Recognition of a Streptomyces monooxygenase by a nanobody

A surface that mixes charged and oily groups poses a chemical problem: a binder must cover the nonpolar parts without stranding a charge away from water. On this antibiotic biosynthesis monooxygenase from an unclassified Streptomyces, arginines and acidic residues lie among methionine and aromatic side chains, across helices, strands and loops. The binder is a nanobody, and each chain is numbered sequentially, without an antibody numbering scheme. All structures here are models, and all binding effects are predicted from them, not measured.

Target sequence: MIIERATFRIRAGEDDAFQGSFREAVRVISDADGLRSVRLARGVEHPGTYLALLEWDSVDDHMRFRSSEYFETWAGLLRPHYAAAPDAEHYAVVVETHPSERHDA

Starting nanobody: EVQLVESGGGLVQPGGSLRLSCAASGGTISTYPMGWFRQAPGKEREFVAAILVSAGATAYADSVKGRFTISADNSKNTAYLQMNSLKPEDTAVYYCAKDDDWWRRDWGQGTLVTVSS

The predicted pose of the binder on its target:
Amino acid sequence: MIIERATFRIRAGEDDAFQGSFREAVRVISDADGLRSVRLARGVEHPGTYLALLEWDSVDDHMRFRSSEYFETWAGLLRPHYAAAPDAEHYAVVVETHPSERHDA
Amino acid sequence: EVQLVESGGGLVQPGGSLRLSCAASGGTISTYPMGWFRQAPGKEREFVAAILVSAGATAYADSVKGRFTISADNSKNTAYLQMNSLKPEDTAVYYCAKDDDWWRRDWGQGTLVTVSS
């Protein structure tokens, strides 16, 4: 499993529009093979900064998305709101535990 | 701004091989995905292969897995697509693409590959 972390710095006054555009962008990519989840969080210390977390089954699935027309559409919906170039990094999950699910097992 | 120039297309018999090249200028190929797409007559453009050199990651369309290999040479700022065991279904214009730091995709002009006996 791969975690993609994307960081967005958003132009002042465009937070509601960006969040709306992000919801639309998620609909565009919802059928991407291997996409498990999408989460967008707003910075508490820096409210103009956003963090998107995407979970992928594999690096291959992420690479197919990143190179697809789905990505081009997704990026095009979000780009008008950027104050700076976005940044993304990828992490392989090496430890995973689910304390609440362990309680249920 | 990145400019992309494809080369290496041509006419080849079924079962043959070709190597496509994509030379990039005005940017580096190592830190953003670079890839190959193709468009056959009357069809939509489709993904073929992609590489992200900094992550050591590649991806392929199912239709080309095991036959095509994508690679890159950072010293020449060039990506390559080695196409083996070519079939008539592989006939298309092949396009190179690279994303920039604002995730905007730039496209080459295309190189024609024809697989015919």
């Amino acid at each position: 499993m791969i975690i993609e972390r994307a960081t967005f710095r958003i132009r002042a006054g465009e937070d509601d529009a960006f969040q709306g555009s992000f919801r639309e962008a998620v609909r565009v990519i919802s059928d991407a093979d291997g996409l498990r989840s999408v989460r967008l969080a707003r910075g508490v210390e820096h409210p103009g900064t956003y963090l998107a977390l995407l979970e992928w089954d594999s690096v291959d699935d992420h690479m197919r998305f990143r190179s697809s027309e789905y990505f081009e559409t997704w990026a095009g919906l979000l780009r008008p709101h950027y104050a700076a170039a976005p940044d993304a990094e990828h992490y392989a999950v090496v430890v995973e535990t689910h304390p609440s699910e362990r309680h249920d097992a | 701004e990145v400019q992309l120039v494809e080369s290496g297309g041509g006419l080849v018999q079924p079962g043959g091989s070709l190597r496509l090249s994509c030379a990039a200028s005005g940017g580096t190929i190592s830190t953003y995905p670079m890839g190959w797409f193709r468009q056959a007559p009357g069809k939509e453009r489709e993904f073929v292969a992609a590489i992200l050199v900094s992550a050591g990651a590649t991806a392929y369309a199912d239709s080309v897995k095991g036959r095509f290999t994508i690679s890159a040479d950072n010293s020449k700022n060039t990506a390559y697509l080695q196409m083996n065991s070519l079939k008539p279904e592989d006939t298309a214009v092949y396009y190179c693409a690279k994303d920039d730091d604002w995730w905007r995709r730039d496209w080459g002009q295309g190189t024609l590959v024809t697989v015919s006996s």

In the starting model, the nanobody's CDR2 covers target M63, its framework meets target R64 and S67, and its CDR3 reaches from target R66 to the aromatic residues and the loop around A85. Mutations always refer to the nanobody. Each mutant is compared with the parent sequence, meaning the best design so far.

The consequence of A57L, T58I and W102Y is stronger predicted binding. In CDR2, A57 touches only target M63, whereas leucine also reaches V59 and H90; position 58 stays marginal. In CDR3, Y102 keeps the tryptophan's contacts with target R79, Y82, A84 and A85 and adds a hydrogen bond to the A85 backbone. The binder's R105 gains a salt bridge to target E72, while its A59 loses packing on target R64. The credit cannot be divided, and all three mutations enter the parent sequence.

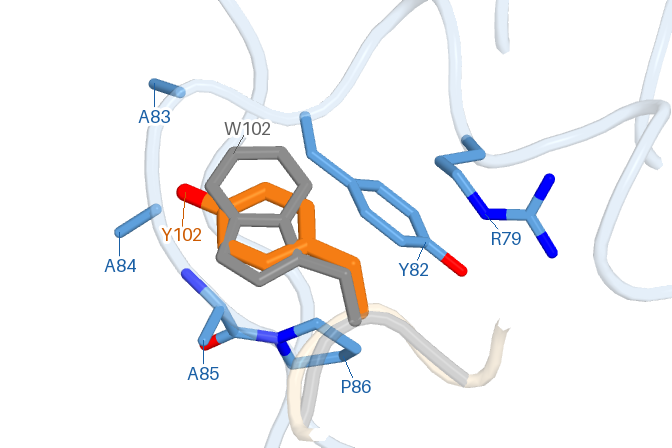
W102Y beside target R79, Y82, A84 and A85, with the old side chain gray, the new one orange and the target blue. These views use one predicted model apiece and draw its polar contacts as dashes; the text follows the consensus of the predictions, so the two can differ.

For P33V, L57G and Y102H, the short version is likely much worse binding. No reliable complex emerges, so only the parent's contacts can be read. Glycine removes the side chain covering target V59, M63 and H90, histidine shortens the reach toward the A85 backbone, and valine replaces the CDR1 proline against target R66. Any of these could matter, and the parent stands.

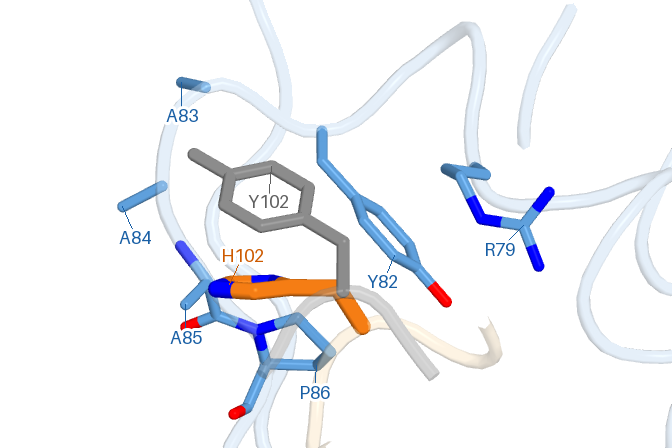
Y102H overlaid on the parent's pose, near target R79, Y82 and A85.

With R105P, the modelled hold on the target loosens sharply, and no dependable pose remains. This CDR3 arginine donates hydrogen bonds to the backbone of target R66, S67 and S68 and pairs with E72. Proline can do neither and also constrains the loop, which plausibly explains the loss.

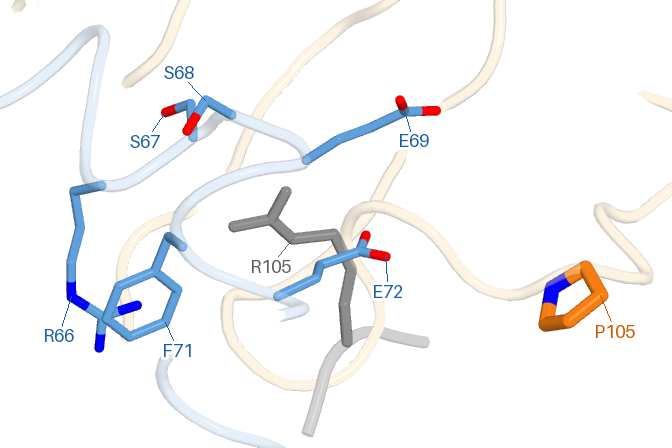
R105P overlaid on the parent's pose, near target R66, S67, S68 and E72.

D101Y with R105E sends predicted affinity far down, again without a credible pose. In CDR3, a bulky ring replaces the aspartate resting on target A85, and an acid replaces the partner of target E72. Repulsion between the glutamates is a reasonable suspect, although the tyrosine may contribute.

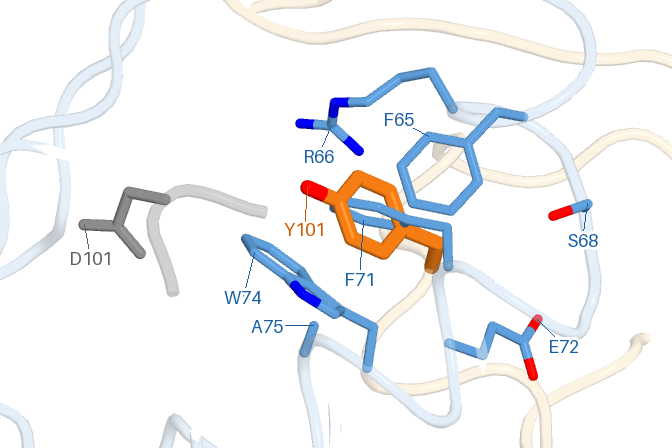
D101Y overlaid on the parent's pose, near target R66, F71, E72 and W74.

Against the parent sequence, I51Y, Y102L and W103M together compute as far worse, with no settled placement. The binder's I51 in CDR2 only grazes target M63, but its W103 in CDR3 lies against target F8, F71, W74 and P86 to A88. Methionine and leucine remain hydrophobic, yet lack the broad, flat faces of the rings they replace, a possible cause of the decline.

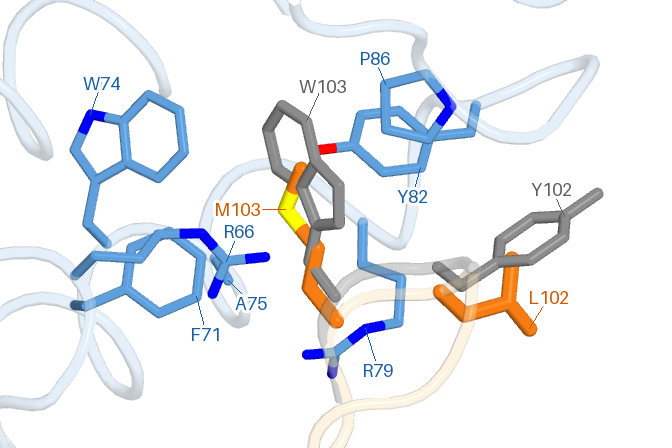
W103M and Y102L with target F71, W74, R79, Y82 and P86.

The expected consequence of R104Y is greatly weakened binding, and the model finds no convincing pose. This CDR3 arginine packs on target R79 despite their like charges, so a neutral ring might seem an improvement. The contacts do not explain the result.

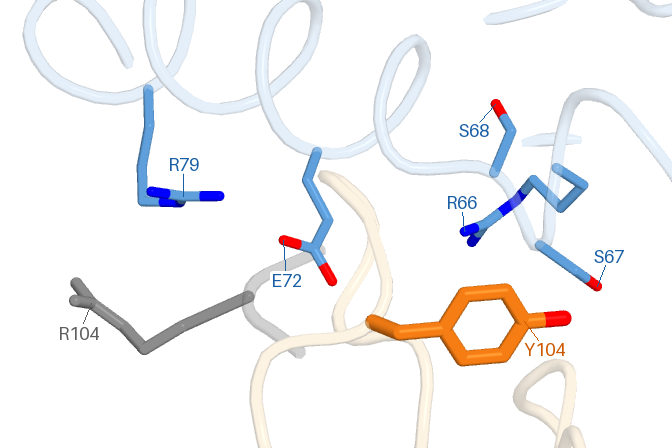
R104Y overlaid on the parent's pose, near target E72 and R79.

A50G with L57M, in short, likely gives better binding. Position 50 in CDR2 merely brushes target M63 and S67, before and after. M57 keeps the leucine's contacts with target V59, M63 and H90 and adds H62, perhaps because an unbranched, flexible chain follows this surface more closely. The glycine may also help, and both mutations are carried forward.

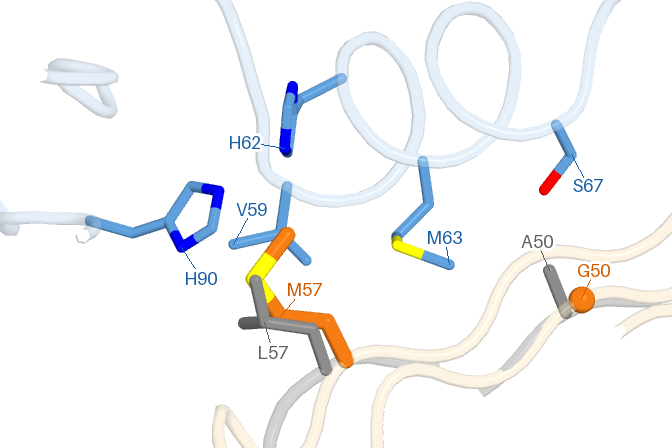
L57M and A50G with target V59, H62, M63, S67 and H90.

With D101N, the predicted hold is essentially unchanged. Asparagine rests on target A85 as aspartate does, suggesting that the negative charge contributes little here. The parent keeps D101.

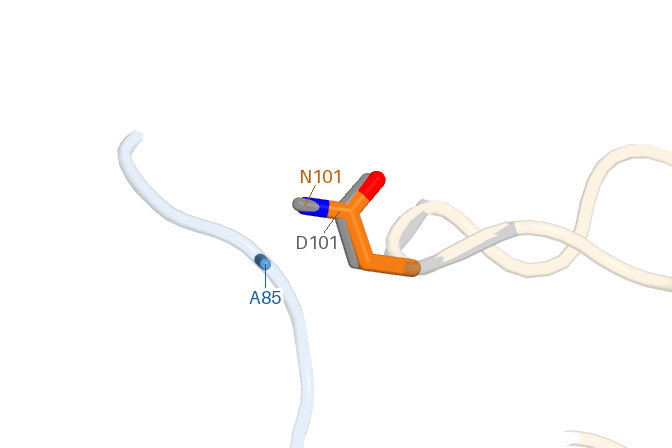
D101N beside target A85.

D101I with W103I lowers computed affinity steeply and leaves no trustworthy pose. Isoleucine at 101 puts a branched, nonpolar group beside target A85, while at 103 it offers much less surface than the indole to target F8, F71 and W74. The lost ring is the more obvious suspect, but this pair does not isolate it.

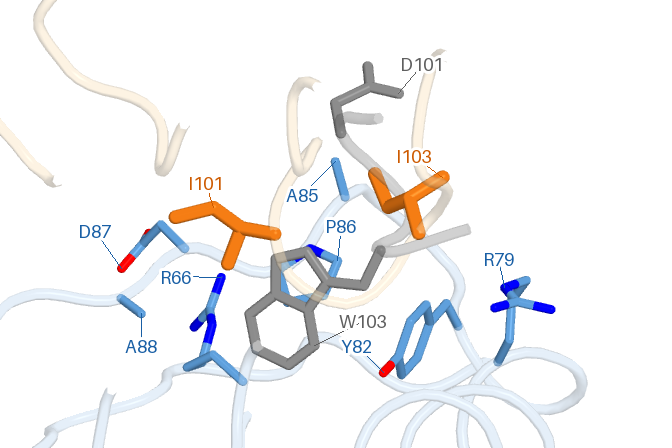
W103I and D101I with target R79, Y82, A85 and P86.

Relative to the parent, R105W is predicted to be far worse, and its placement is uncertain. Tryptophan is large and has a hydrogen-bond donor, but cannot form a salt bridge with target E72 or match the guanidinium's fan of donors along the target backbone. Bulk appears to be no substitute for that chemistry.

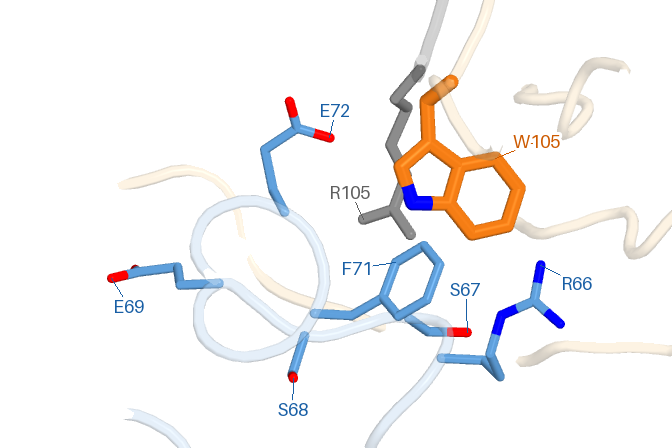
R105W with target R66, S67, S68 and E72.

The consequence of R104Y, now in the parent carrying G50 and M57, is again much weaker predicted binding with no reliable pose. The arginine's packing on target R79 may outweigh the repulsion, or it may support the shape of CDR3; the contacts cannot say.

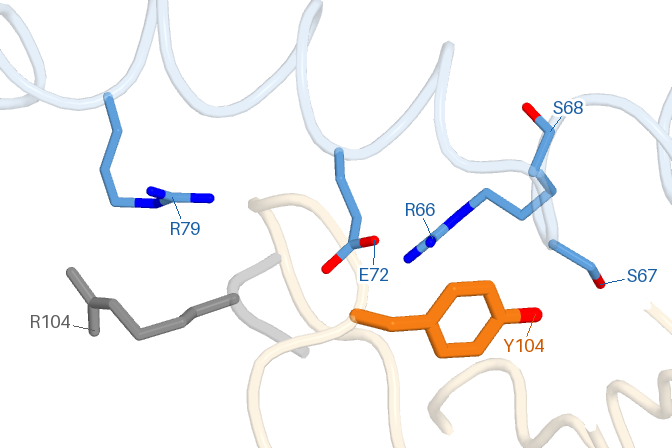
R104Y superimposed on the parent's pose, near target R66, E72 and R79.

For P33Y, the short version is likely much better binding. Proline in CDR1 touches only target R66, whereas tyrosine packs on both R66 and S67 and hydrogen-bonds to S67. A ring with a polar tip seems well suited to an arginine beside a serine. The gain comes even though the binder's D99 stops packing on target R66 and its R105 loses the bond to the target S68 backbone. Y33 joins the parent sequence.

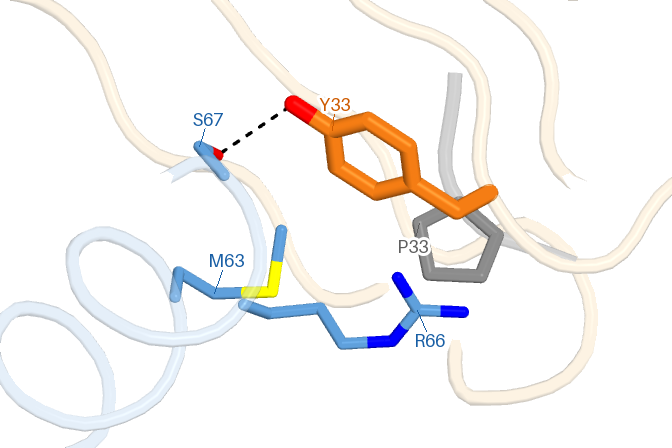
P33Y with target M63, R66 and S67.

With W103V, the modelled hold loosens greatly. Valine keeps the backbone hydrogen bond to target R79 but loses the packing on F8, F71, W74 and P86 to A88. The binder's Y102 picks up target F71 and P86 while giving up R79 and A84, and its Y33 gains target M63. These adjustments apparently cannot replace the indole, and this single mutation supports the suspicion raised by methionine and isoleucine at 103.

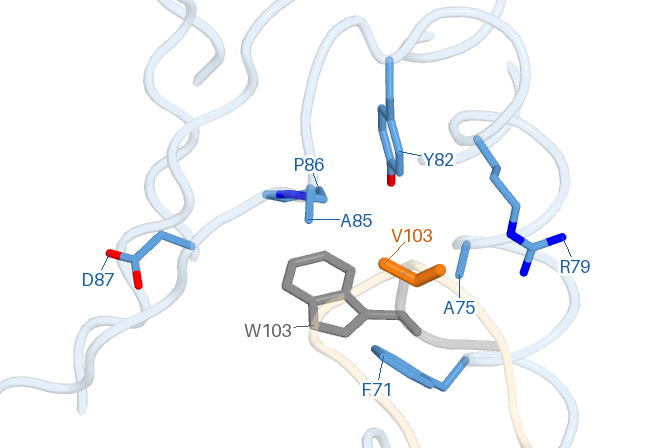
W103V with target F71, R79, Y82 and P86.

Y33R, Y102T and R105Y together bring predicted affinity far down, without a credible complex. They put a positive charge beside target R66, remove the ring lying on target R79 and Y82, and take away the partner of target E72. Each is a plausible liability.

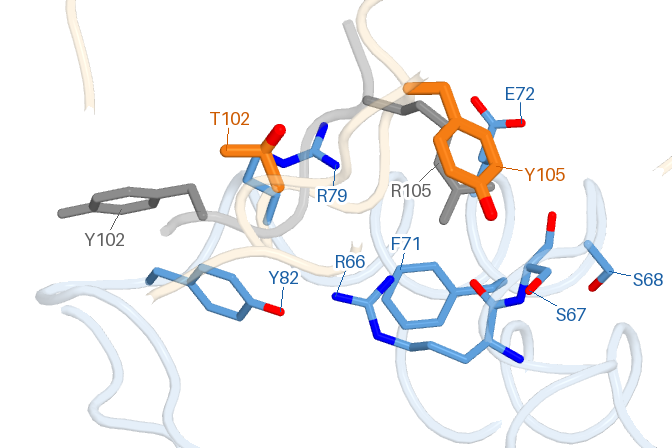
R105Y and Y102T overlaid on the parent's pose, near target S67, E72, R79 and Y82.

Compared with the parent, R104F with R105K computes as far worse and yields no dependable pose. Lysine preserves the charge facing target E72, though with a less extensive set of donors. Because phenylalanine at 104 resembles the tyrosine already tried beside target R79, lysine cannot be judged separately.

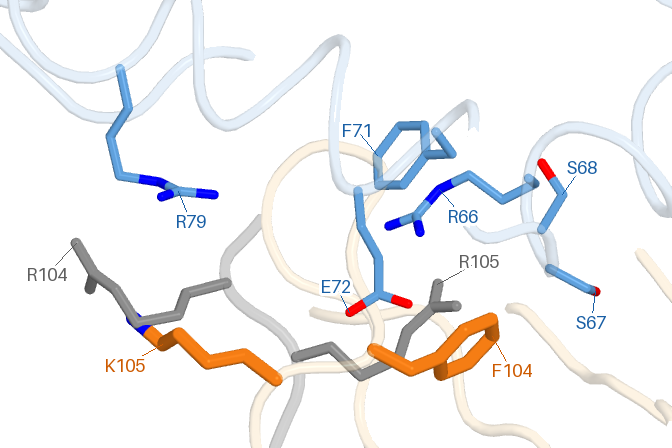
R105K and R104F overlaid on the parent's pose, near target R66, S67, E72 and R79.

The predicted consequence of Y33W with A55Y is weakened binding. W33 retains the packing on target R66 and S67 and the hydrogen bond to S67. In CDR2, A55 only skims target H90, whereas tyrosine packs on it and bonds to the A88 backbone. However, the binder's K65 loses a salt bridge to target D60, and its R105 stops packing on target S67. The larger rings may shift the fit, so that new local contacts bring no net gain.

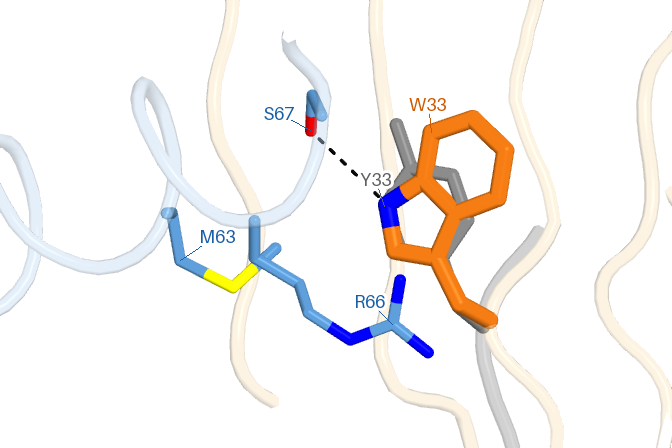
Y33W with target M63, R66 and S67.

Y33F with D101P, in brief, likely means worse binding. Phenylalanine still packs on target R66 and S67 but has no hydroxyl to bond to S67. Position 101 hardly meets target A85 and P86 in either form. The missing hydrogen bond is a natural explanation, although proline could also disturb CDR3.

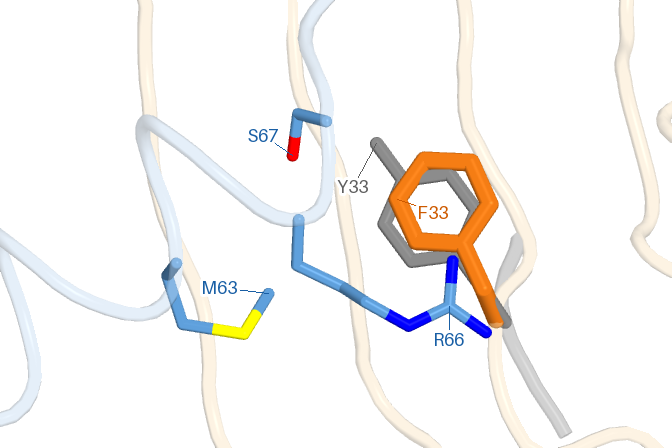
Y33F with target M63, R66 and S67.

The best design overall carries P33Y, A50G, A57M, T58I and W102Y. It is predicted to bind far better than the starting nanobody, and its interface is modelled with confidence.

Its sequence is: EVQLVESGGGLVQPGGSLRLSCAASGGTISTYYMGWFRQAPGKEREFVAGILVSAGMIAYADSVKGRFTISADNSKNTAYLQMNSLKPEDTAVYYCAKDDDYWRRDWGQGTLVTVSS

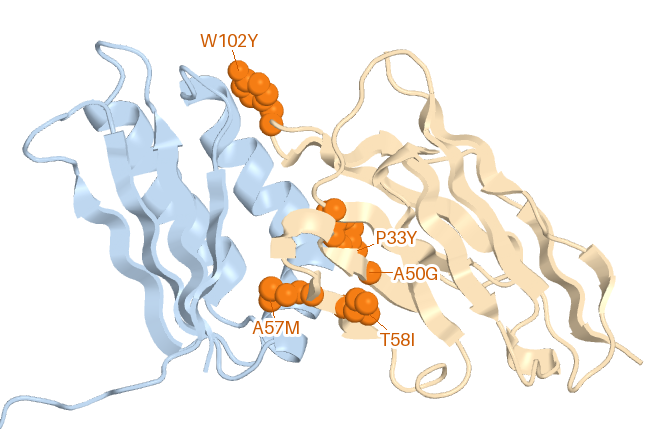
The final complex, with the target pale blue, the binder pale orange and side chains that differ from the start as orange spheres.

The predictions favor a binder that keeps W103, a broad aromatic face for target F8, F71 and W74, and R105, a charged donor for target E72 and the backbone of R66 and S67. They also favor keeping R104, for reasons the contacts leave open. Tyrosine at 33 gives the clearest single gain, combining packing with a hydrogen bond to target S67. Tyrosine at 102 against the target's A85 loop and a long nonpolar chain at 57 over target M63 are favored too, though only in combination with other mutations. The binder's D99, D62 and K65 supply salt bridges to target R66, R64 and D60, respectively, but are never varied, while position 101 tolerates asparagine. The models argue against shrinking W103, replacing R105 or putting an aromatic ring at 104.